Scientist: The target is a DUF2845 domain-containing protein from Acinetobacter.

Target sequence: MKKLLLALALLSSANAFAVDARSIRTTTDIVEYNDSVGTMMSKLGRPDGKYEYSGRDARGKLVFFTDFYYSIDGLKYTITVLEGKIYRIQWER

Starting minibinder sequence: SAEEDLRANSRNFRESVRPFQAEVQANLAAAPSPGSRAAILPQAREEFEQMKQYYQRKQREFEEQRRRAQ

Backbone model:
């Protein structure tokens, strides 16, 4: 039991560097939750990369995510998109 | 590039299948009754079909992109 909890804590610590955000503020724009991918790219430009994967939404439904990576003002953003709209924004230093 | 997208699509499919299969096996092992157990495989089969159709569609899209670039 303690070793499993320690392993889960270590996995959580790896994710502890990622901070949830509802928006990304630039000098001219705001990119926020529920914006379309087209709006995101119009405001932020071409992402550094992307990664597509399957997962489950809050209701347990099989869905397909795309993570887009941006480096903005020294922060590394991961923007998760579901069904063409921003689902989650996270950043880390 | 279209070639990188095609390779990534194949990898992403395999990386999605692996945890999906593990989830199905765990659900079968943990099923509390024969009734709940009997529902697991039909639902998993339907979800796996959705997964296959998604990655097959992406494959066709990337192949078309490659064809246009050539």
């Amino acid at each position: 039991m303690k070793k499993l909890l320690l392993a889960l804590a270590l996995l959580s610590s790896a994710n502890a560097f990622a901070v949830d955000a509802r928006s990304i503020r630039t000098t001219t724009d705001i990119v926020e939750y529920n914006d379309s991918v087209g709006t995101m790219m119009s405001k932020l430009g071409r992402p550094d990369g992307k990664y597509e994967y399957s997962g489950r939404d809050a209701r347990g439904k099989l869905v397909f995510f795309t993570d887009f990576y941006y480096s903005i003002d020294g922060l590394k953003y991961t923007i998760t998109v579901l069904e063409g709209k921003i689902y989650r924004i996270q950043w880390e230093r | 590039s279209a070639e990188e997208d095609l390779r990534a699509n194949s990898r992403n499919f395999r990386e999605s299948v692996r945890p999906f299969q593990a989830e199905v096996q765990a659900n079968l092992a943990a099923a509390p009754s024969p009734g709940s157990r009997a529902a697991i495989l039909p639902q998993a089969r339907e979800e796996f079909e959705q997964m296959k159709q998604y990655y097959q569609r992406k494959q066709r899209e990337f192949e078309e992109q490659r064809r246009r670039a050539q």

Colleague: All the structures and binding outcomes we discuss are computed predictions, not measurements.

Scientist: What happens on mutating the binder's glutamine 50 to alanine?

Colleague: Gln50, on helix 2, only grazes the target's Leu62 and Phe64. The variant ranks far worse than the starting design, which remains the incumbent. No reliable bound arrangement is predicted for it, and such light contacts don't explain so large a loss.

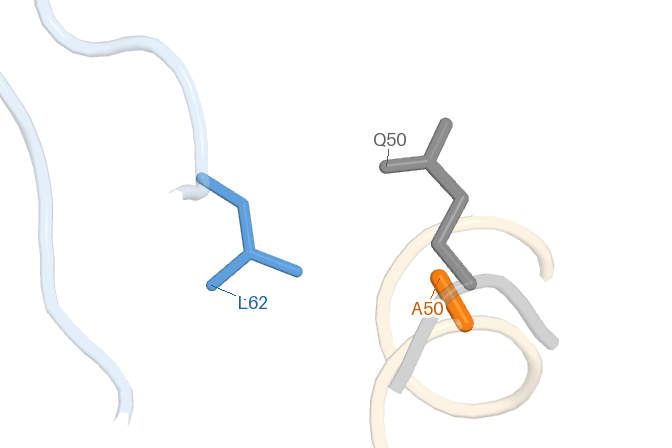
Binder glutamine 50 to alanine near target Leu62, with the old side chain gray, the new one orange and the target's residues blue. In every panel, a dashed line is a polar contact in that particular model; the description keeps to bonds found in a majority of the models.

Scientist: And glutamate 47 to serine, on the same helix?

Colleague: Glu47 forms a salt bridge with the target's Arg56. Serine ranks worse and is not kept. The binder's placement becomes uncertain, probably because a short, neutral side chain cannot replace that charge pairing.

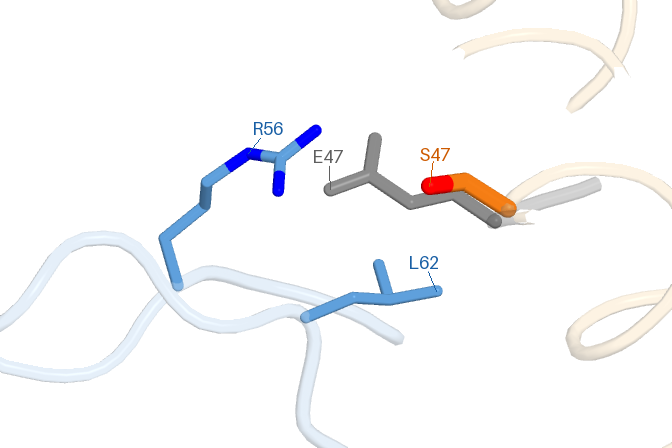
Glutamate 47 to serine, overlaid on the incumbent's pose beside target Arg56 and Leu62.

Scientist: How does methionine 51 to valine fare?

Colleague: Met51, also on helix 2, rests against the target's Leu62 and Phe64. The variant ranks about the same, so methionine stays. Valine keeps both contacts, while the binder's Asn12 and Gln50 pick up packing with target Tyr51 and Leu62, respectively. This nonpolar patch seems to accept a smaller hydrophobic residue.

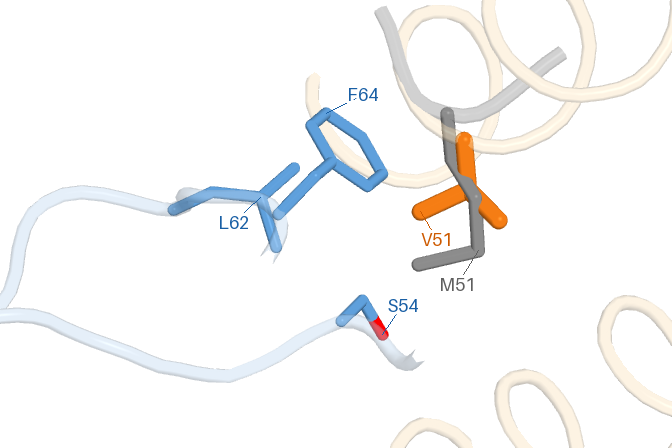
Methionine 51 to valine, with target Ser54, Leu62 and Phe64.

Scientist: On helix 1, what about glutamate 23 to glutamine?

Colleague: Like Glu47, Glu23 pairs with the target's Arg56. This mutation ranks far worse and is dropped. The prediction yields no dependable complex. Glutamine has nearly the same shape but no charge, which suggests that the negative charge itself matters here.

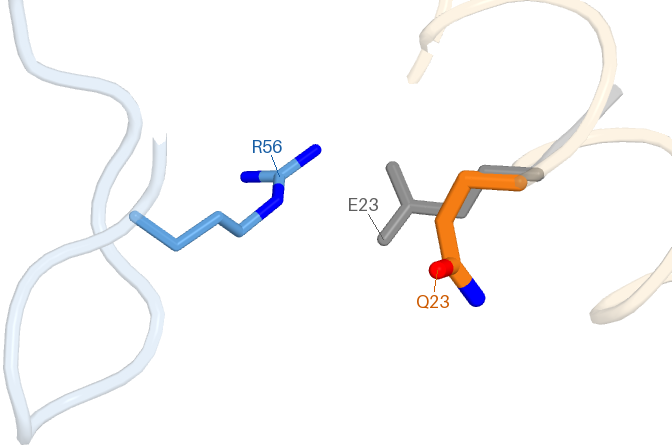
Glutamate 23 to glutamine, superimposed on the incumbent's pose near target Arg56.

Scientist: What does tyrosine 54 to phenylalanine do?

Colleague: Tyr54, on helix 2, lies against the target's Phe64. Phenylalanine ranks far worse, so tyrosine remains. The variant cannot be placed on the target with confidence. Only the hydroxyl is removed, so it appears important, although the contact with Phe64 doesn't reveal why.

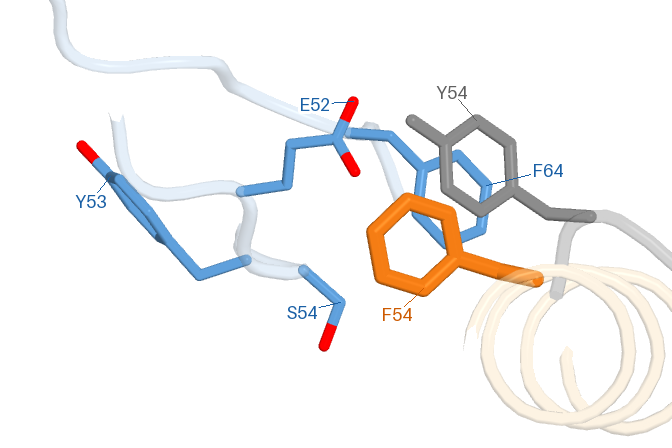
Tyrosine 54 to phenylalanine, with target Glu52, Tyr53, Ser54 and Phe64.

Scientist: Suppose the mutation is serine 16 to tyrosine.

Colleague: Ser16, on helix 1, hydrogen bonds to both the backbone and the side chain of Ser54, in a target strand. The variant ranks far worse, and the incumbent stands. No trustworthy binding geometry emerges. A bulky ring probably cannot fit where serine comes so close to the strand.

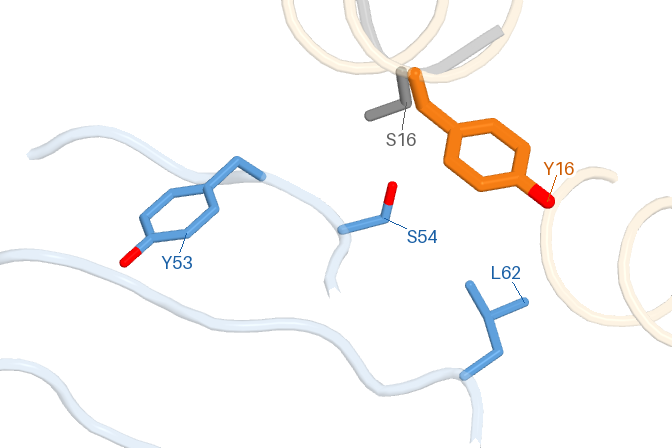
Serine 16 to tyrosine, overlaid on the incumbent's pose with target Tyr53, Ser54 and Leu62.

Scientist: And tyrosine 55 to phenylalanine?

Colleague: Tyr55, on helix 2, leans on the target's Phe64. This variant ranks far better and becomes the incumbent. Phe55 only brushes target Glu52 and Phe64, while the binder's Asn12 gains packing against target Tyr51 and Glu52. Losing the hydroxyl may let the helices settle more favorably, but the ring's own contacts don't account for the gain.

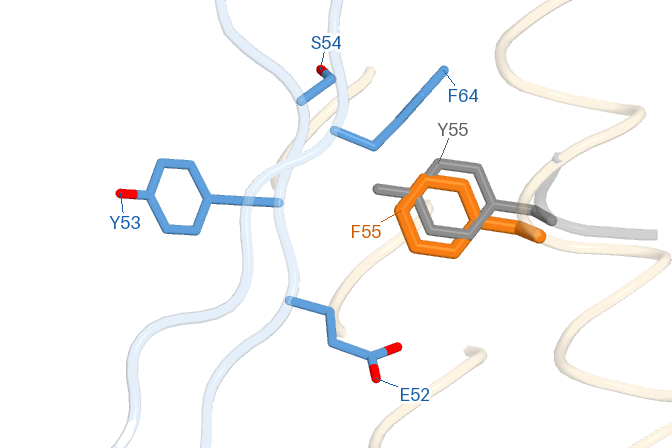
Tyrosine 55 to phenylalanine, with target Glu52, Tyr53, Ser54 and Phe64.

Scientist: With Phe55 carried forward, how does glutamate 15 to leucine compare?

Colleague: Glu15, on helix 1, hydrogen bonds to the target's Tyr51. The ranking hardly moves, and glutamate is retained. Leucine makes only faint contact with Tyr51, and the binder's Met51 gains contact with target Ser54. The hydrogen bond seems to contribute little.

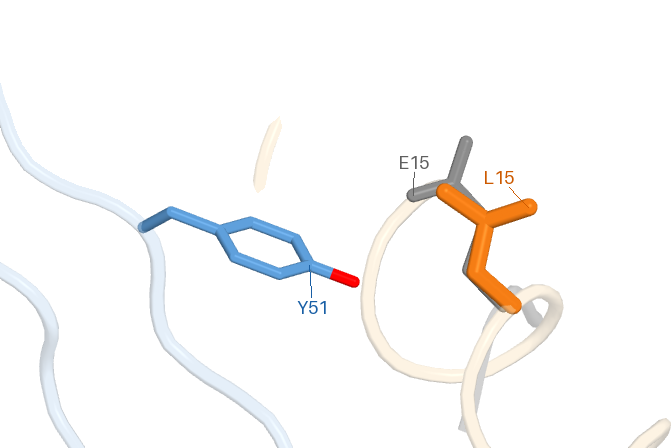
Glutamate 15 to leucine beside target Tyr51.

Scientist: What comes of lysine 58 to alanine?

Colleague: Lys58, on helix 2, makes a salt bridge to the target's Glu52. With alanine the design ranks far worse, so lysine stays. The modelled complex is no longer reliable, plausibly because alanine has neither the reach nor the positive charge to partner that glutamate.

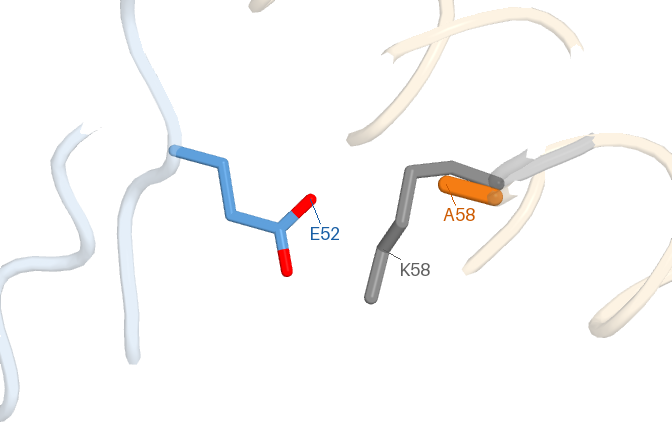
Lysine 58 to alanine, placed on the incumbent's pose near target Glu52.

Scientist: How about serine 16 to histidine?

Colleague: In this incumbent, Ser16 hydrogen bonds to the backbone of target Ser54. Histidine ranks far worse and is set aside. Where the binder sits is left unresolved. Histidine can form hydrogen bonds, but its ring is likely too large to reproduce serine's geometry.

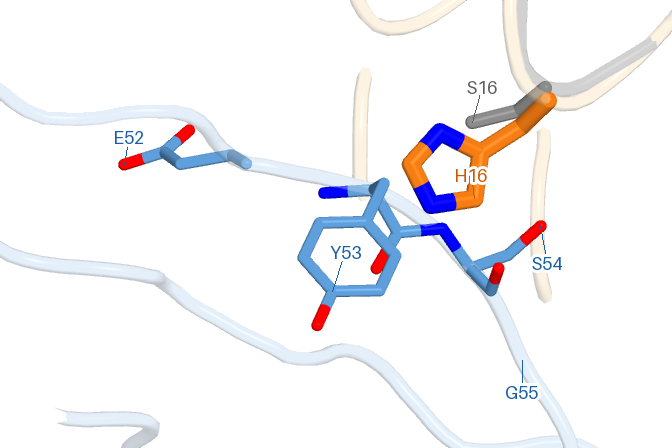
Serine 16 to histidine, overlaid on the incumbent's pose along target Glu52, Tyr53, Ser54 and Gly55.

Scientist: What is the effect of methionine 51 to isoleucine?

Colleague: Met51 covers the target's Leu62 and Phe64. Isoleucine ranks better and joins Phe55 in the incumbent. It holds both contacts and adds target Ser54, while the binder's Gln50 settles against Leu62. Isoleucine is branched like valine but has an extra carbon, so it may fill the space more snugly. That comparison is tentative, since the valine variant still has Tyr55.

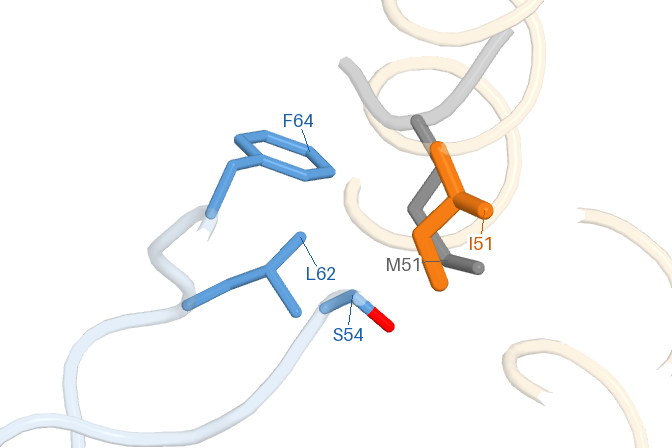
Methionine 51 to isoleucine, with target Ser54, Leu62 and Phe64.

Scientist: And serine 16 to asparagine?

Colleague: Ser16 has its hydrogen bond to the target's Ser54 backbone. The variant ranks far worse, leaving serine in place. Yet Asn16 is modelled bonding to both the backbone and side chain of Ser54 and resting against target Tyr53. Those contacts don't explain the loss. Perhaps even this modest extra bulk disturbs how the helix meets the strand.

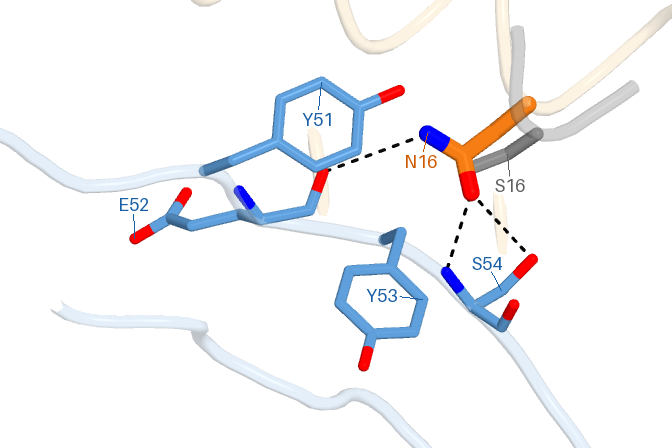
Serine 16 to asparagine along target Tyr51, Glu52, Tyr53 and Ser54.

Scientist: Where does glutamate 15 to aspartate land?

Colleague: Glu15 reaches the target's Tyr51 with a hydrogen bond. Aspartate ranks about level with the incumbent and is not adopted. It keeps the charge, but its shorter side chain just skims Tyr51, again suggesting that the bond is dispensable.

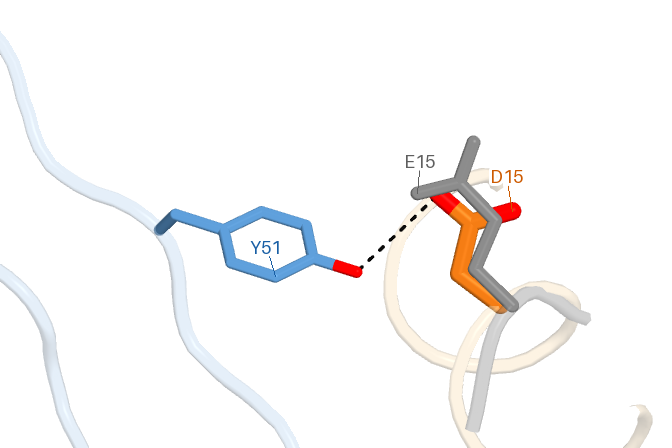
Glutamate 15 to aspartate beside target Tyr51.

Scientist: And glutamate 15 to asparagine?

Colleague: The starting contact is that same bond to target Tyr51. The rank is essentially unchanged, so Glu15 stays. Asn15 is neutral and scarcely meets the tyrosine. Taken with leucine and aspartate, this implies that neither the charge nor the bond matters much here.

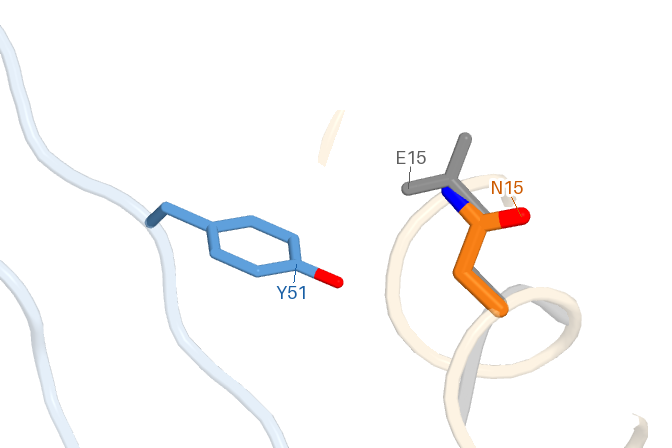
Glutamate 15 to asparagine beside target Tyr51.

Scientist: What does serine 16 to tyrosine do now that Phe55 and Ile51 are present?

Colleague: Ser16 still bonds to the backbone of target Ser54. Tyrosine ranks far worse in this setting too and is discarded. Again no convincing complex is predicted. Tyrosine, histidine and asparagine are all larger than serine, so limited room is the simplest reading.

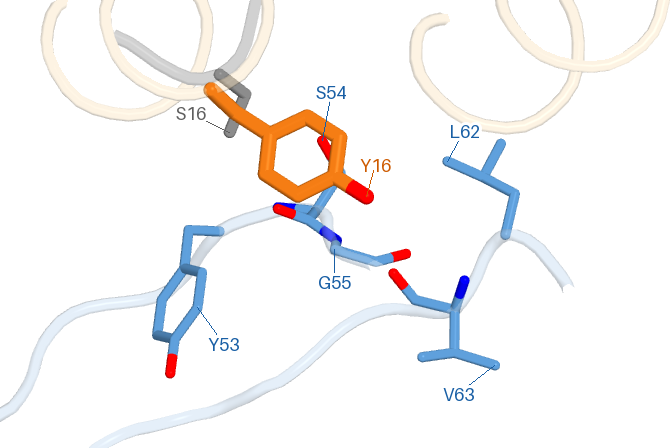
Serine 16 to tyrosine, superimposed on the incumbent's pose with target Tyr53, Ser54, Gly55, Leu62 and Val63.

Scientist: How does phenylalanine 62 to tyrosine fare?

Colleague: Phe62, on helix 2, makes glancing contact with the target's Lys50 and Glu52. The variant ranks better and takes over as the incumbent. Tyr62 hydrogen bonds to both residues, and the binder's Asp5 gains a salt bridge with Lys50. The added hydroxyl probably suits these charged neighbors better than a bare ring does.

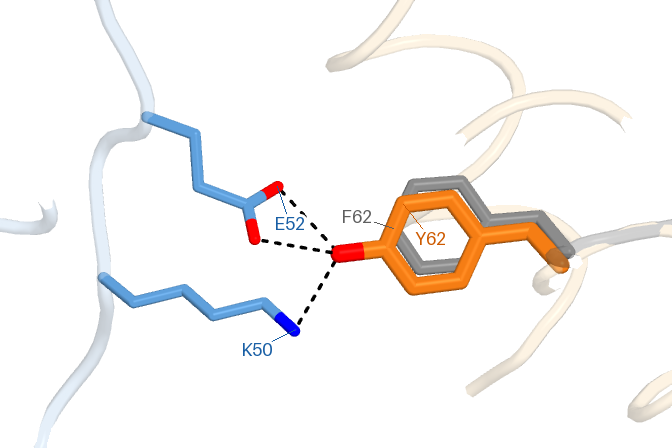
Phenylalanine 62 to tyrosine, with target Lys50 and Glu52.

Scientist: Which design ranks best overall?

Colleague: The one combining tyrosine 55 to phenylalanine, methionine 51 to isoleucine and phenylalanine 62 to tyrosine. It ranks far better than the start, and its interface is predicted with confidence.

Its sequence: SAEEDLRANSRNFRESVRPFQAEVQANLAAAPSPGSRAAILPQAREEFEQIKQYFQRKQREYEEQRRRAQ

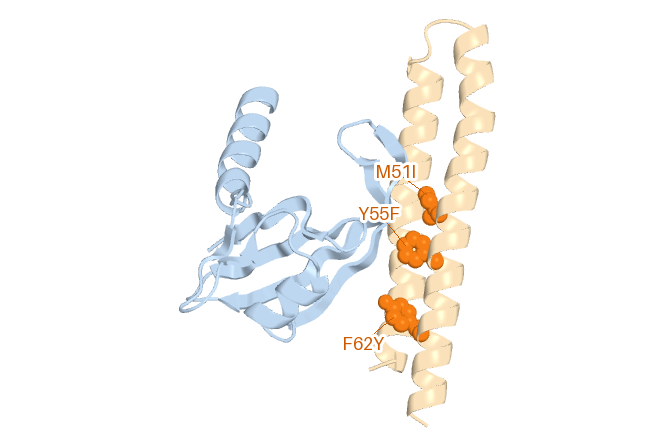
The whole final complex, with the target pale blue, the binder pale orange and the side chains that differ from the start as orange spheres.

Scientist: So what does this target want from a binder?

Colleague: The predictions favor two helices lying against the target's strands, with a nonpolar center flanked by complementary charges. The binder's Glu23 and Glu47 pair with target Arg56, and its Lys58 with target Glu52. Its Tyr62 offers a hydroxyl to Glu52 and Lys50.

In the center, the target's Leu62 and Phe64 suit a hydrophobic residue at binder position 51, with isoleucine preferred, supported by Gln50 and Tyr54. Aromatic hydroxyls need judging site by site, since the predictions favor tyrosine at binder positions 54 and 62 but phenylalanine at 55.

On helix 1, a small hydrogen-bonding serine is favored at position 16, against target Ser54. The binder's Asn12 bonds to the target's Glu52 backbone and its Asp5 pairs with Lys50, though no variant tests either directly. Position 15 tolerates acidic, neutral polar and nonpolar side chains.

For predicted binding, the changes to avoid in the binder are enlarging Ser16, removing the charge at 23, 47 or 58, trimming Gln50 to alanine, and taking the hydroxyl off Tyr54.